Designing a nanobody against a Burkholderiales thioredoxin

A tryptophan sits in a loop of our target, just ahead of a closely spaced pair of cysteines. The target is a thiol-disulfide isomerase/thioredoxin from Burkholderiales, and the binder is a nanobody of 125 residues. Every structure and binding outcome we discuss is computed, and none is measured in a laboratory.

Target sequence: MPASEPLLIACLCAAWCGTCREYEPLFDSLRSEHPGARFAWVDIEDNDEVLGPIDVENFPTLLIARGDTPLFFGTVMPHLQTLARLVQSAVDGNLPGVREAGLEGMPARIRALPSDGL

Starting nanobody: DVQLVESGGGLVQPGGSLRLSCAASGRPISKSVMGWFRQAPGKAREFVVAISRRGYIIDAVSLEGRFTISRDNAKNTVYLQINSLRPEDTAVYYCASIVRTGWFEPYDPDDYDYWGQGTLVTVSS

This is the structural model for those sequences.
Amino acid sequence: MPASEPLLIACLCAAWCGTCREYEPLFDSLRSEHPGARFAWVDIEDNDEVLGPIDVENFPTLLIARGDTPLFFGTVMPHLQTLARLVQSAVDGNLPGVREAGLEGMPARIRALPSDGL
Amino acid sequence: DVQLVESGGGLVQPGGSLRLSCAASGRPISKSVMGWFRQAPGKAREFVVAISRRGYIIDAVSLEGRFTISRDNAKNTVYLQINSLRPEDTAVYYCASIVRTGWFEPYDPDDYDYWGQGTLVTVSS
Repeated sequence: MPASEPLLIACLCAAWCGTCREYEPLFDSLRSEHPGARFAWVDIEDNDEVLGPIDVENFPTLLIARGDTPLFFGTVMPHLQTLARLVQSAVDGNLPGVREAGLEGMPARIRALPSDGL
Repeated sequence: DVQLVESGGGLVQPGGSLRLSCAASGRPISKSVMGWFRQAPGKAREFVVAISRRGYIIDAVSLEGRFTISRDNAKNTVYLQINSLRPEDTAVYYCASIVRTGWFEPYDPDDYDYWGQGTLVTVSS
């Protein structure tokens, strides 16, 4: 029943990554500004099942999806303005989408993670 | 309790290669971050390389890829392959592990929970 497909903003990171450590509070600061979107912080050392066939080589890596459709997938600079601009573009329907093989199930696997923060 | 025992140190010629082993007990290495450090005489302990629980490699850029970490989870053993040995590589080499959760800095020896006794590598001048 997709009256509107939910927007997912997921950051793939690891506890040993210093850039991720700096990014997490910036990522969290946008959560309250977009209550209709789901923000997920995913530690891939604990949740590698979300990756499926994808090998994430660099962190932070951001996934933005609407429903099950990936809109953005890639390594990002840890800047609040960059993230805010990407999220707003996704909200506005201005991201062109991604067709990288292997991403198809990643949004659903992330949504299925046992977390109160999802 | 976790124990780490290094072996494979010895005297080598410049340009040679050496493989160190770190035999672990008390906890699977696949559930730990495993790292190698070294300490030259009179120097501070220096980070060499680490491997995350999922196998991501974190290395010291200054060592230019001459140091390669690997592991054998079935033998609960971590290895350090040292290539193109130089006299400045002379040091005691230590295996270490992080078993705690939360944020950590793999380069910082103070973030490691368990340490081996070390194995001496001497590169003749």

Residues are numbered sequentially along each chain, without an antibody numbering scheme, so that tryptophan is Trp16. The nanobody meets it with two loops. CDR2 also reaches the target's acidic Glu45, Asp46 and Asp48, while CDR3 reaches a target helix bearing Cys20, Arg21 and Glu24. Each mutant is made from the best nanobody so far, the incumbent, and judged against it.

1. Q: Does changing glutamate 105 to lysine, in CDR3, reduce the binder's affinity? A: Yes, predicted affinity falls sharply. Glu105 forms a salt bridge with the target's Arg21, whereas the mutant cannot be placed on the target with confidence. Lysine reverses the charge, so repulsion from the arginine is a likely cause.

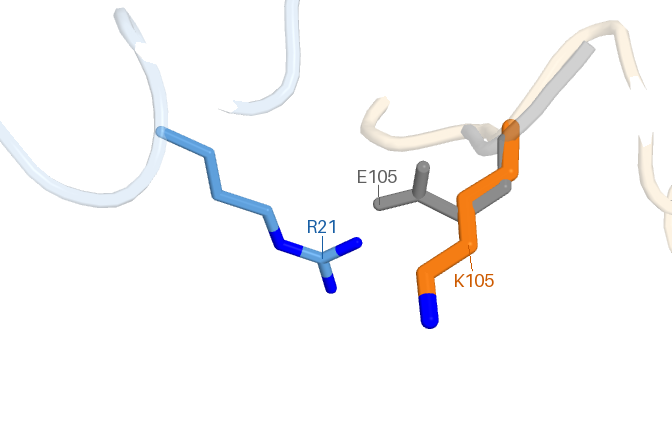
Glutamate 105 to lysine is overlaid on the earlier pose, with the old side chain gray, the new one orange and the target's Arg21 blue. The close-ups each come from a single predicted structure, whose polar contacts are dashed; some don't hold up in repeat predictions, and the text doesn't count them.

2. Q: Would you expect phenylalanine 104 to tyrosine, in CDR3, to loosen the binder's hold? A: Yes, the modelled hold is far looser. Phe104 rests against the target's Ala15 and Trp16, and its backbone hydrogen-bonds to that of Ala15. Tyrosine adds only a hydroxyl, yet no reliable arrangement emerges. Perhaps this nonpolar spot cannot accommodate a longer ring system with a polar tip.

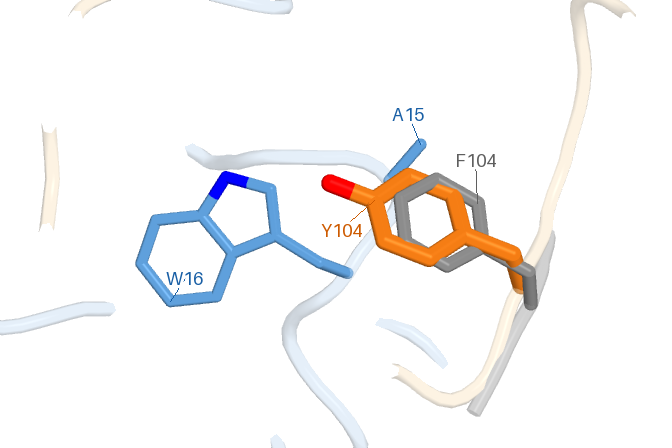
Phenylalanine 104 to tyrosine is overlaid on the earlier pose beside the target's Ala15 and Trp16.

3. Q: What is the binding outcome of arginine 54 to tyrosine, in CDR2? A: A large predicted reduction. Arg54 lies against the target's Glu45 and Asp48, with a backbone hydrogen bond to the first and a salt bridge to the second. The mutant's position on the target is uncertain. It gives up a charge and gains a rigid ring, and this comparison cannot separate the two effects.

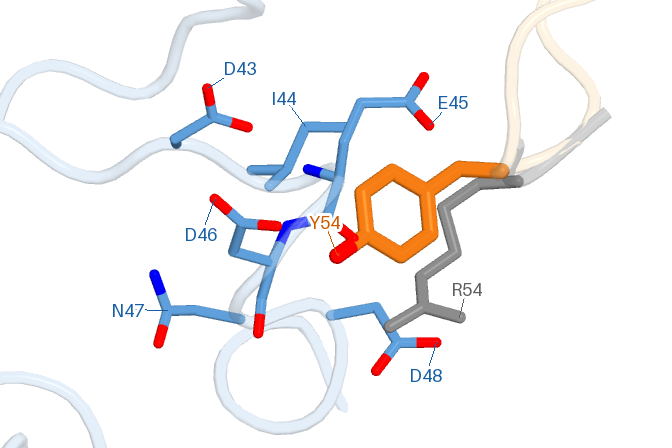
Arginine 54 to tyrosine is overlaid on the earlier pose beside target residues Asp43 through Asp48.

4. Q: Does tryptophan 103 to asparagine, in CDR3, make a better binder than the incumbent? A: No, it is predicted to be a much poorer one. Trp103 spreads across the target's Ala15, Cys20, Arg21, Glu24 and Trp41, and the mutant yields no convincing complex. A small polar amide probably cannot cover the surface that the broad indole ring does.

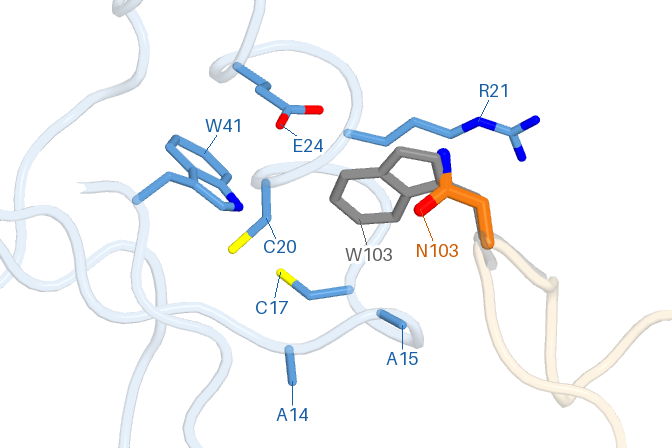
Tryptophan 103 to asparagine is overlaid on the earlier pose among target residues including Ala15, Cys20, Arg21, Glu24 and Trp41.

5. Q: Does glycine 102 to threonine, in CDR3, reduce affinity? A: Yes, computed affinity drops steeply. Gly102 only grazes the target's Ala15, so the contacts do not explain why the mutant has no dependable fit. Glycine allows backbone shapes that threonine resists, and the loop may need one to position the neighbouring Trp103.

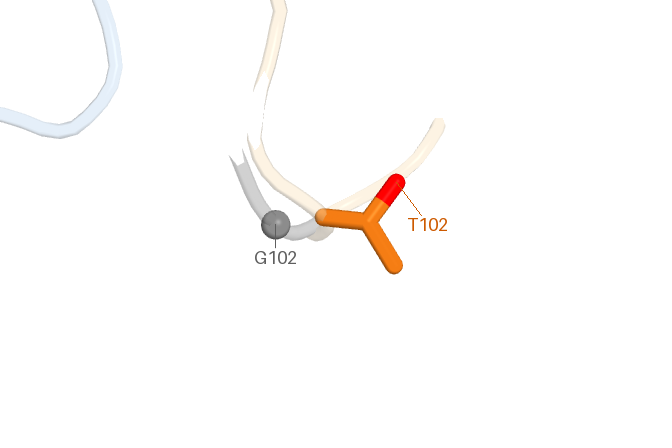
Glycine 102 to threonine is overlaid on the earlier pose, with no target residue near enough to draw.

6. Q: Would you expect serine 52 to leucine, in CDR2, to loosen the hold? A: Yes, it is predicted to loosen greatly, and the starting design remains the incumbent. Ser52 tucks against the target's Trp16 and hydrogen-bonds to Glu45. With leucine, the binder's placement becomes unclear. The replacement removes a hydroxyl and adds bulk, and either could be costly here.

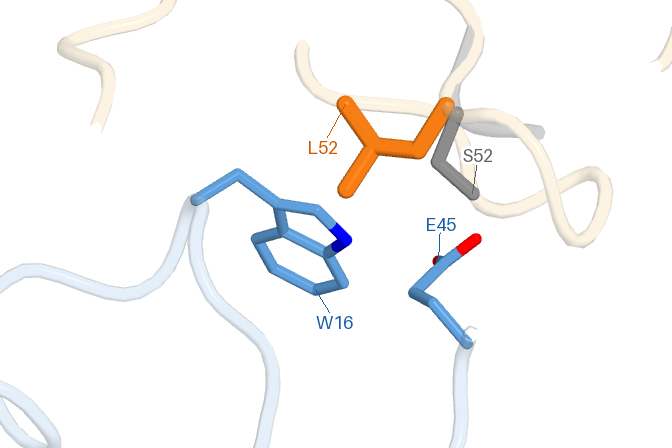
Serine 52 to leucine is overlaid on the earlier pose beside the target's Trp16 and Glu45.

7. Q: What happens to binding with arginine 54 to leucine, in CDR2? A: It improves in the prediction, and this mutant becomes the incumbent. Leu54 loses the salt bridge but still lies against the target's Glu45 and Asp48, keeps the backbone hydrogen bond to Glu45, and now reaches Ile44. Next door, the binder's Arg53 stops packing against Glu45. The nonpolar contact with Ile44 plausibly outweighs these losses. Since the charge proves dispensable, tyrosine's trouble here is more likely its shape.

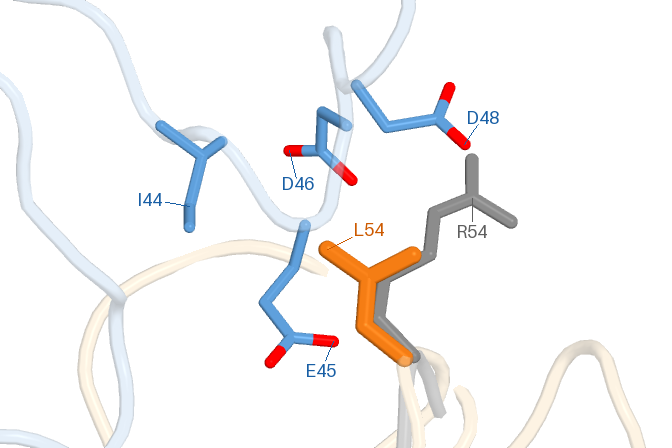
Arginine 54 to leucine is shown with the target's Ile44, Glu45, Asp46 and Asp48.

8. Q: Is the mutant with phenylalanine 104 to isoleucine, in CDR3, a better binder than the incumbent? A: Yes, it is computed to be better, and we carry Ile104 forward with Leu54. Isoleucine keeps the backbone hydrogen bond to the target's Ala15 and the contact with Trp16, though it no longer packs against Ala15. Meanwhile, the binder's Arg53 settles back against the target's Glu45. Taken with the tyrosine result, this suggests that a compact nonpolar side chain suits the spot.

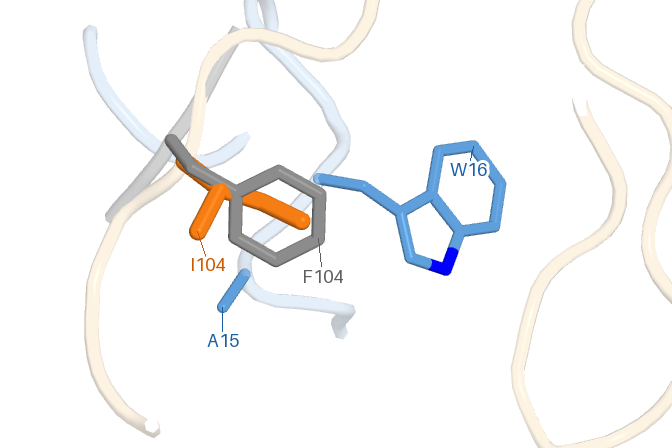
Phenylalanine 104 to isoleucine is shown with the target's Ala15 and Trp16.

9. Q: Does glutamate 105 to tyrosine, in CDR3, reduce affinity? A: Yes, predicted affinity is lower, and the incumbent stays. The salt bridge with the target's Arg21 gives way to a glancing touch. A neutral residue costs something here and a positive one, in the starting design, costs a great deal, which points to a preference for negative charge.

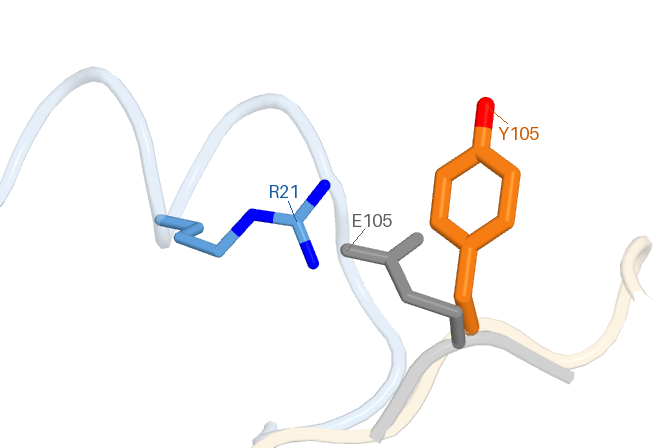
Glutamate 105 to tyrosine is shown with the target's Arg21.

10. Q: Would you expect leucine 54 to lysine, in CDR2, to loosen the hold? A: Yes, the computed hold is much weaker. Leu54 fits against the target's Ile44, Glu45 and Asp48, while the mutant finds no trustworthy placement. Lysine may lack the branched nonpolar shape that suits Ile44. Positive charge alone seems insufficient despite the nearby acids, and the contacts leave open why arginine is tolerated when lysine is not.

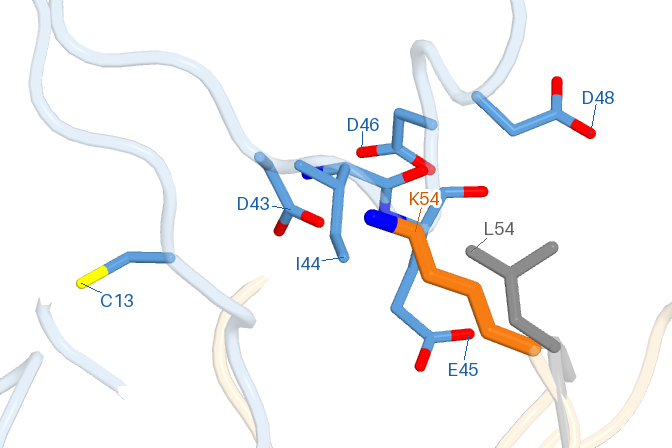
Leucine 54 to lysine is overlaid on the earlier pose among target residues including Ile44, Glu45, Asp46 and Asp48.

11. Q: What is the binding outcome of serine 52 to tryptophan, in CDR2? A: A large reduction in modelled binding. Serine's contact with the target's Trp16 and its hydrogen bond to Glu45 give way to an ill-defined complex. Like leucine, tryptophan is bulky and lacks the hydroxyl, so both results suggest a tight space suited to a small hydrogen-bonding residue.

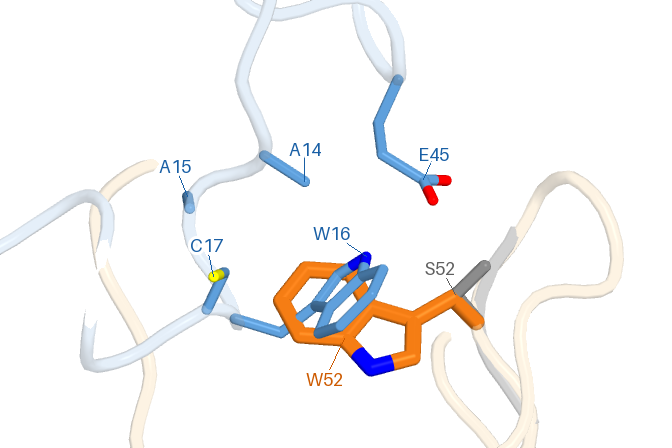
Serine 52 to tryptophan is overlaid on the earlier pose beside the target's Ala14 through Cys17 and Glu45.

12. Q: Does glutamate 105 to aspartate, in CDR3, give a better binder than the incumbent? A: Yes, it is predicted to bind better, and Asp105 joins Leu54 and Ile104 in the new incumbent. The salt bridge to the target's Arg21 disappears, and aspartate makes no lasting contact in its place, so the contacts do not account for the gain. One reading that also fits lysine and tyrosine is that negative charge helps near Arg21 even without direct pairing.

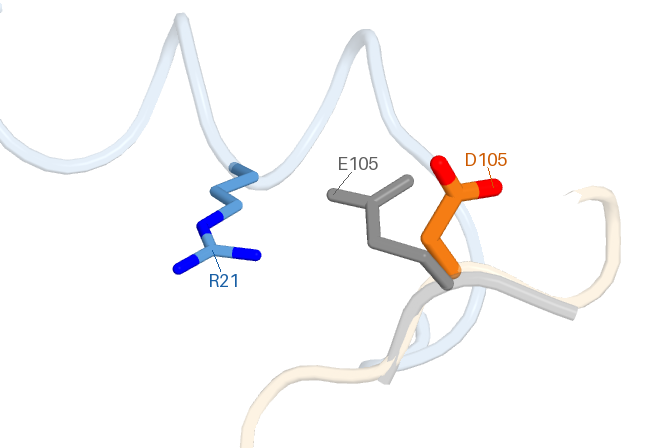
Glutamate 105 to aspartate is shown with the target's Arg21.

13. Q: Does proline 106 to tyrosine, in CDR3, reduce affinity? A: Yes, expected affinity falls a long way. Pro106 leans on the target's Trp16, and with tyrosine there we cannot say how the binder sits. Proline offers a compact ring that pairs well with aromatic faces, and it also stiffens the backbone. The replacement may forfeit both benefits.

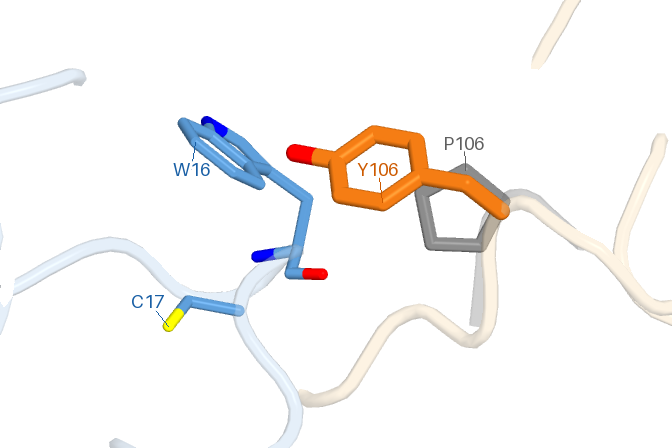
Proline 106 to tyrosine is overlaid on the earlier pose beside the target's Trp16 and Cys17.

14. Q: Would you expect isoleucine 58 to glutamine, in CDR2, to loosen the hold? A: Yes, the predicted hold is far weaker. Ile58 also presses against the target's Trp16, and the mutant has no well-defined bound position. A polar amide is presumably a poorer partner for the indole ring than a branched hydrocarbon.

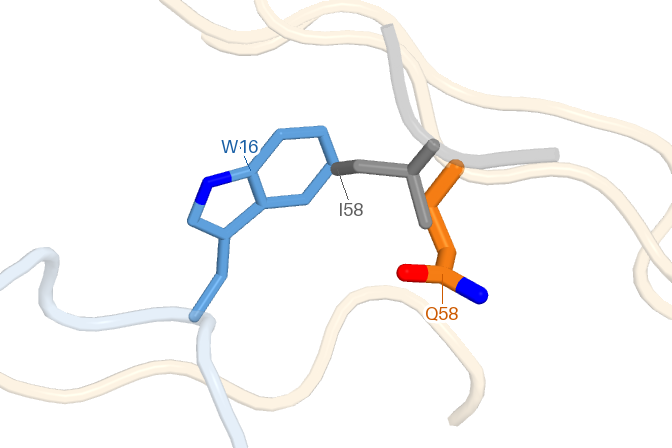
Isoleucine 58 to glutamine is shown with the target's Trp16.

15. Q: What does arginine 53 to glutamine, in CDR2, do to binding? A: It brings a large predicted reduction, so the incumbent stands. Gln53 preserves both the packing against the target's Glu45 and the backbone hydrogen bond to it, but the salt bridge with Asp46 is gone. That missing charge pair is the likeliest cause.

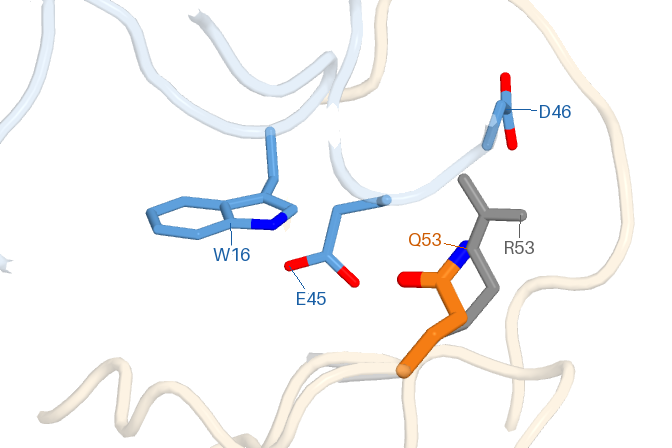
Arginine 53 to glutamine is shown with the target's Trp16, Glu45 and Asp46.

The best design overall combines arginine 54 to leucine, phenylalanine 104 to isoleucine and glutamate 105 to aspartate. It is predicted to bind far better than the starting nanobody, and its interface is modelled with confidence.

Final nanobody: DVQLVESGGGLVQPGGSLRLSCAASGRPISKSVMGWFRQAPGKAREFVVAISRLGYIIDAVSLEGRFTISRDNAKNTVYLQINSLRPEDTAVYYCASIVRTGWIDPYDPDDYDYWGQGTLVTVSS

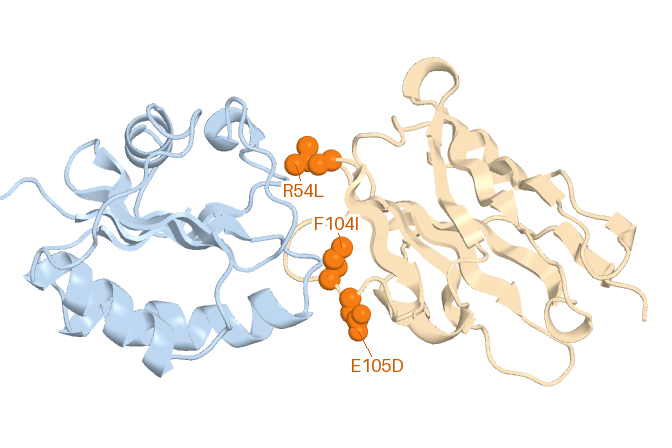
The whole final complex shows the target in pale blue and the binder in pale orange, with side chains that differ from the start as orange spheres.

So what does this target want from a binder? The predictions favor surrounding its Trp16 with compact side chains: the binder's nonpolar Ile58, Ile104 and Pro106, and a small Ser52 that also hydrogen-bonds to the target's Glu45. They favor a broad aromatic residue at binder position 103, where tryptophan covers the target's helix and, in the final design, hydrogen-bonds to Glu24. The binder's Tyr56 contacts the target's Trp16, Ile44, Val56 and Phe59, although no mutant tests its importance. Backbone hydrogen bonds to the target's Ala15 and Glu45 are present in both the starting and final designs.

On charge, the predictions favor choosing position by position: arginine at binder position 53 to pair with the target's Asp46, leucine at 54 to reach its Ile44, and a short acidic residue at 105, even without a salt bridge. They also favor keeping glycine at 102. The replacements they disfavor are bulky residues at 52, tyrosine at 54, 104, 105 or 106, lysine at 54 or 105, and polar amides at 53, 58 or 103.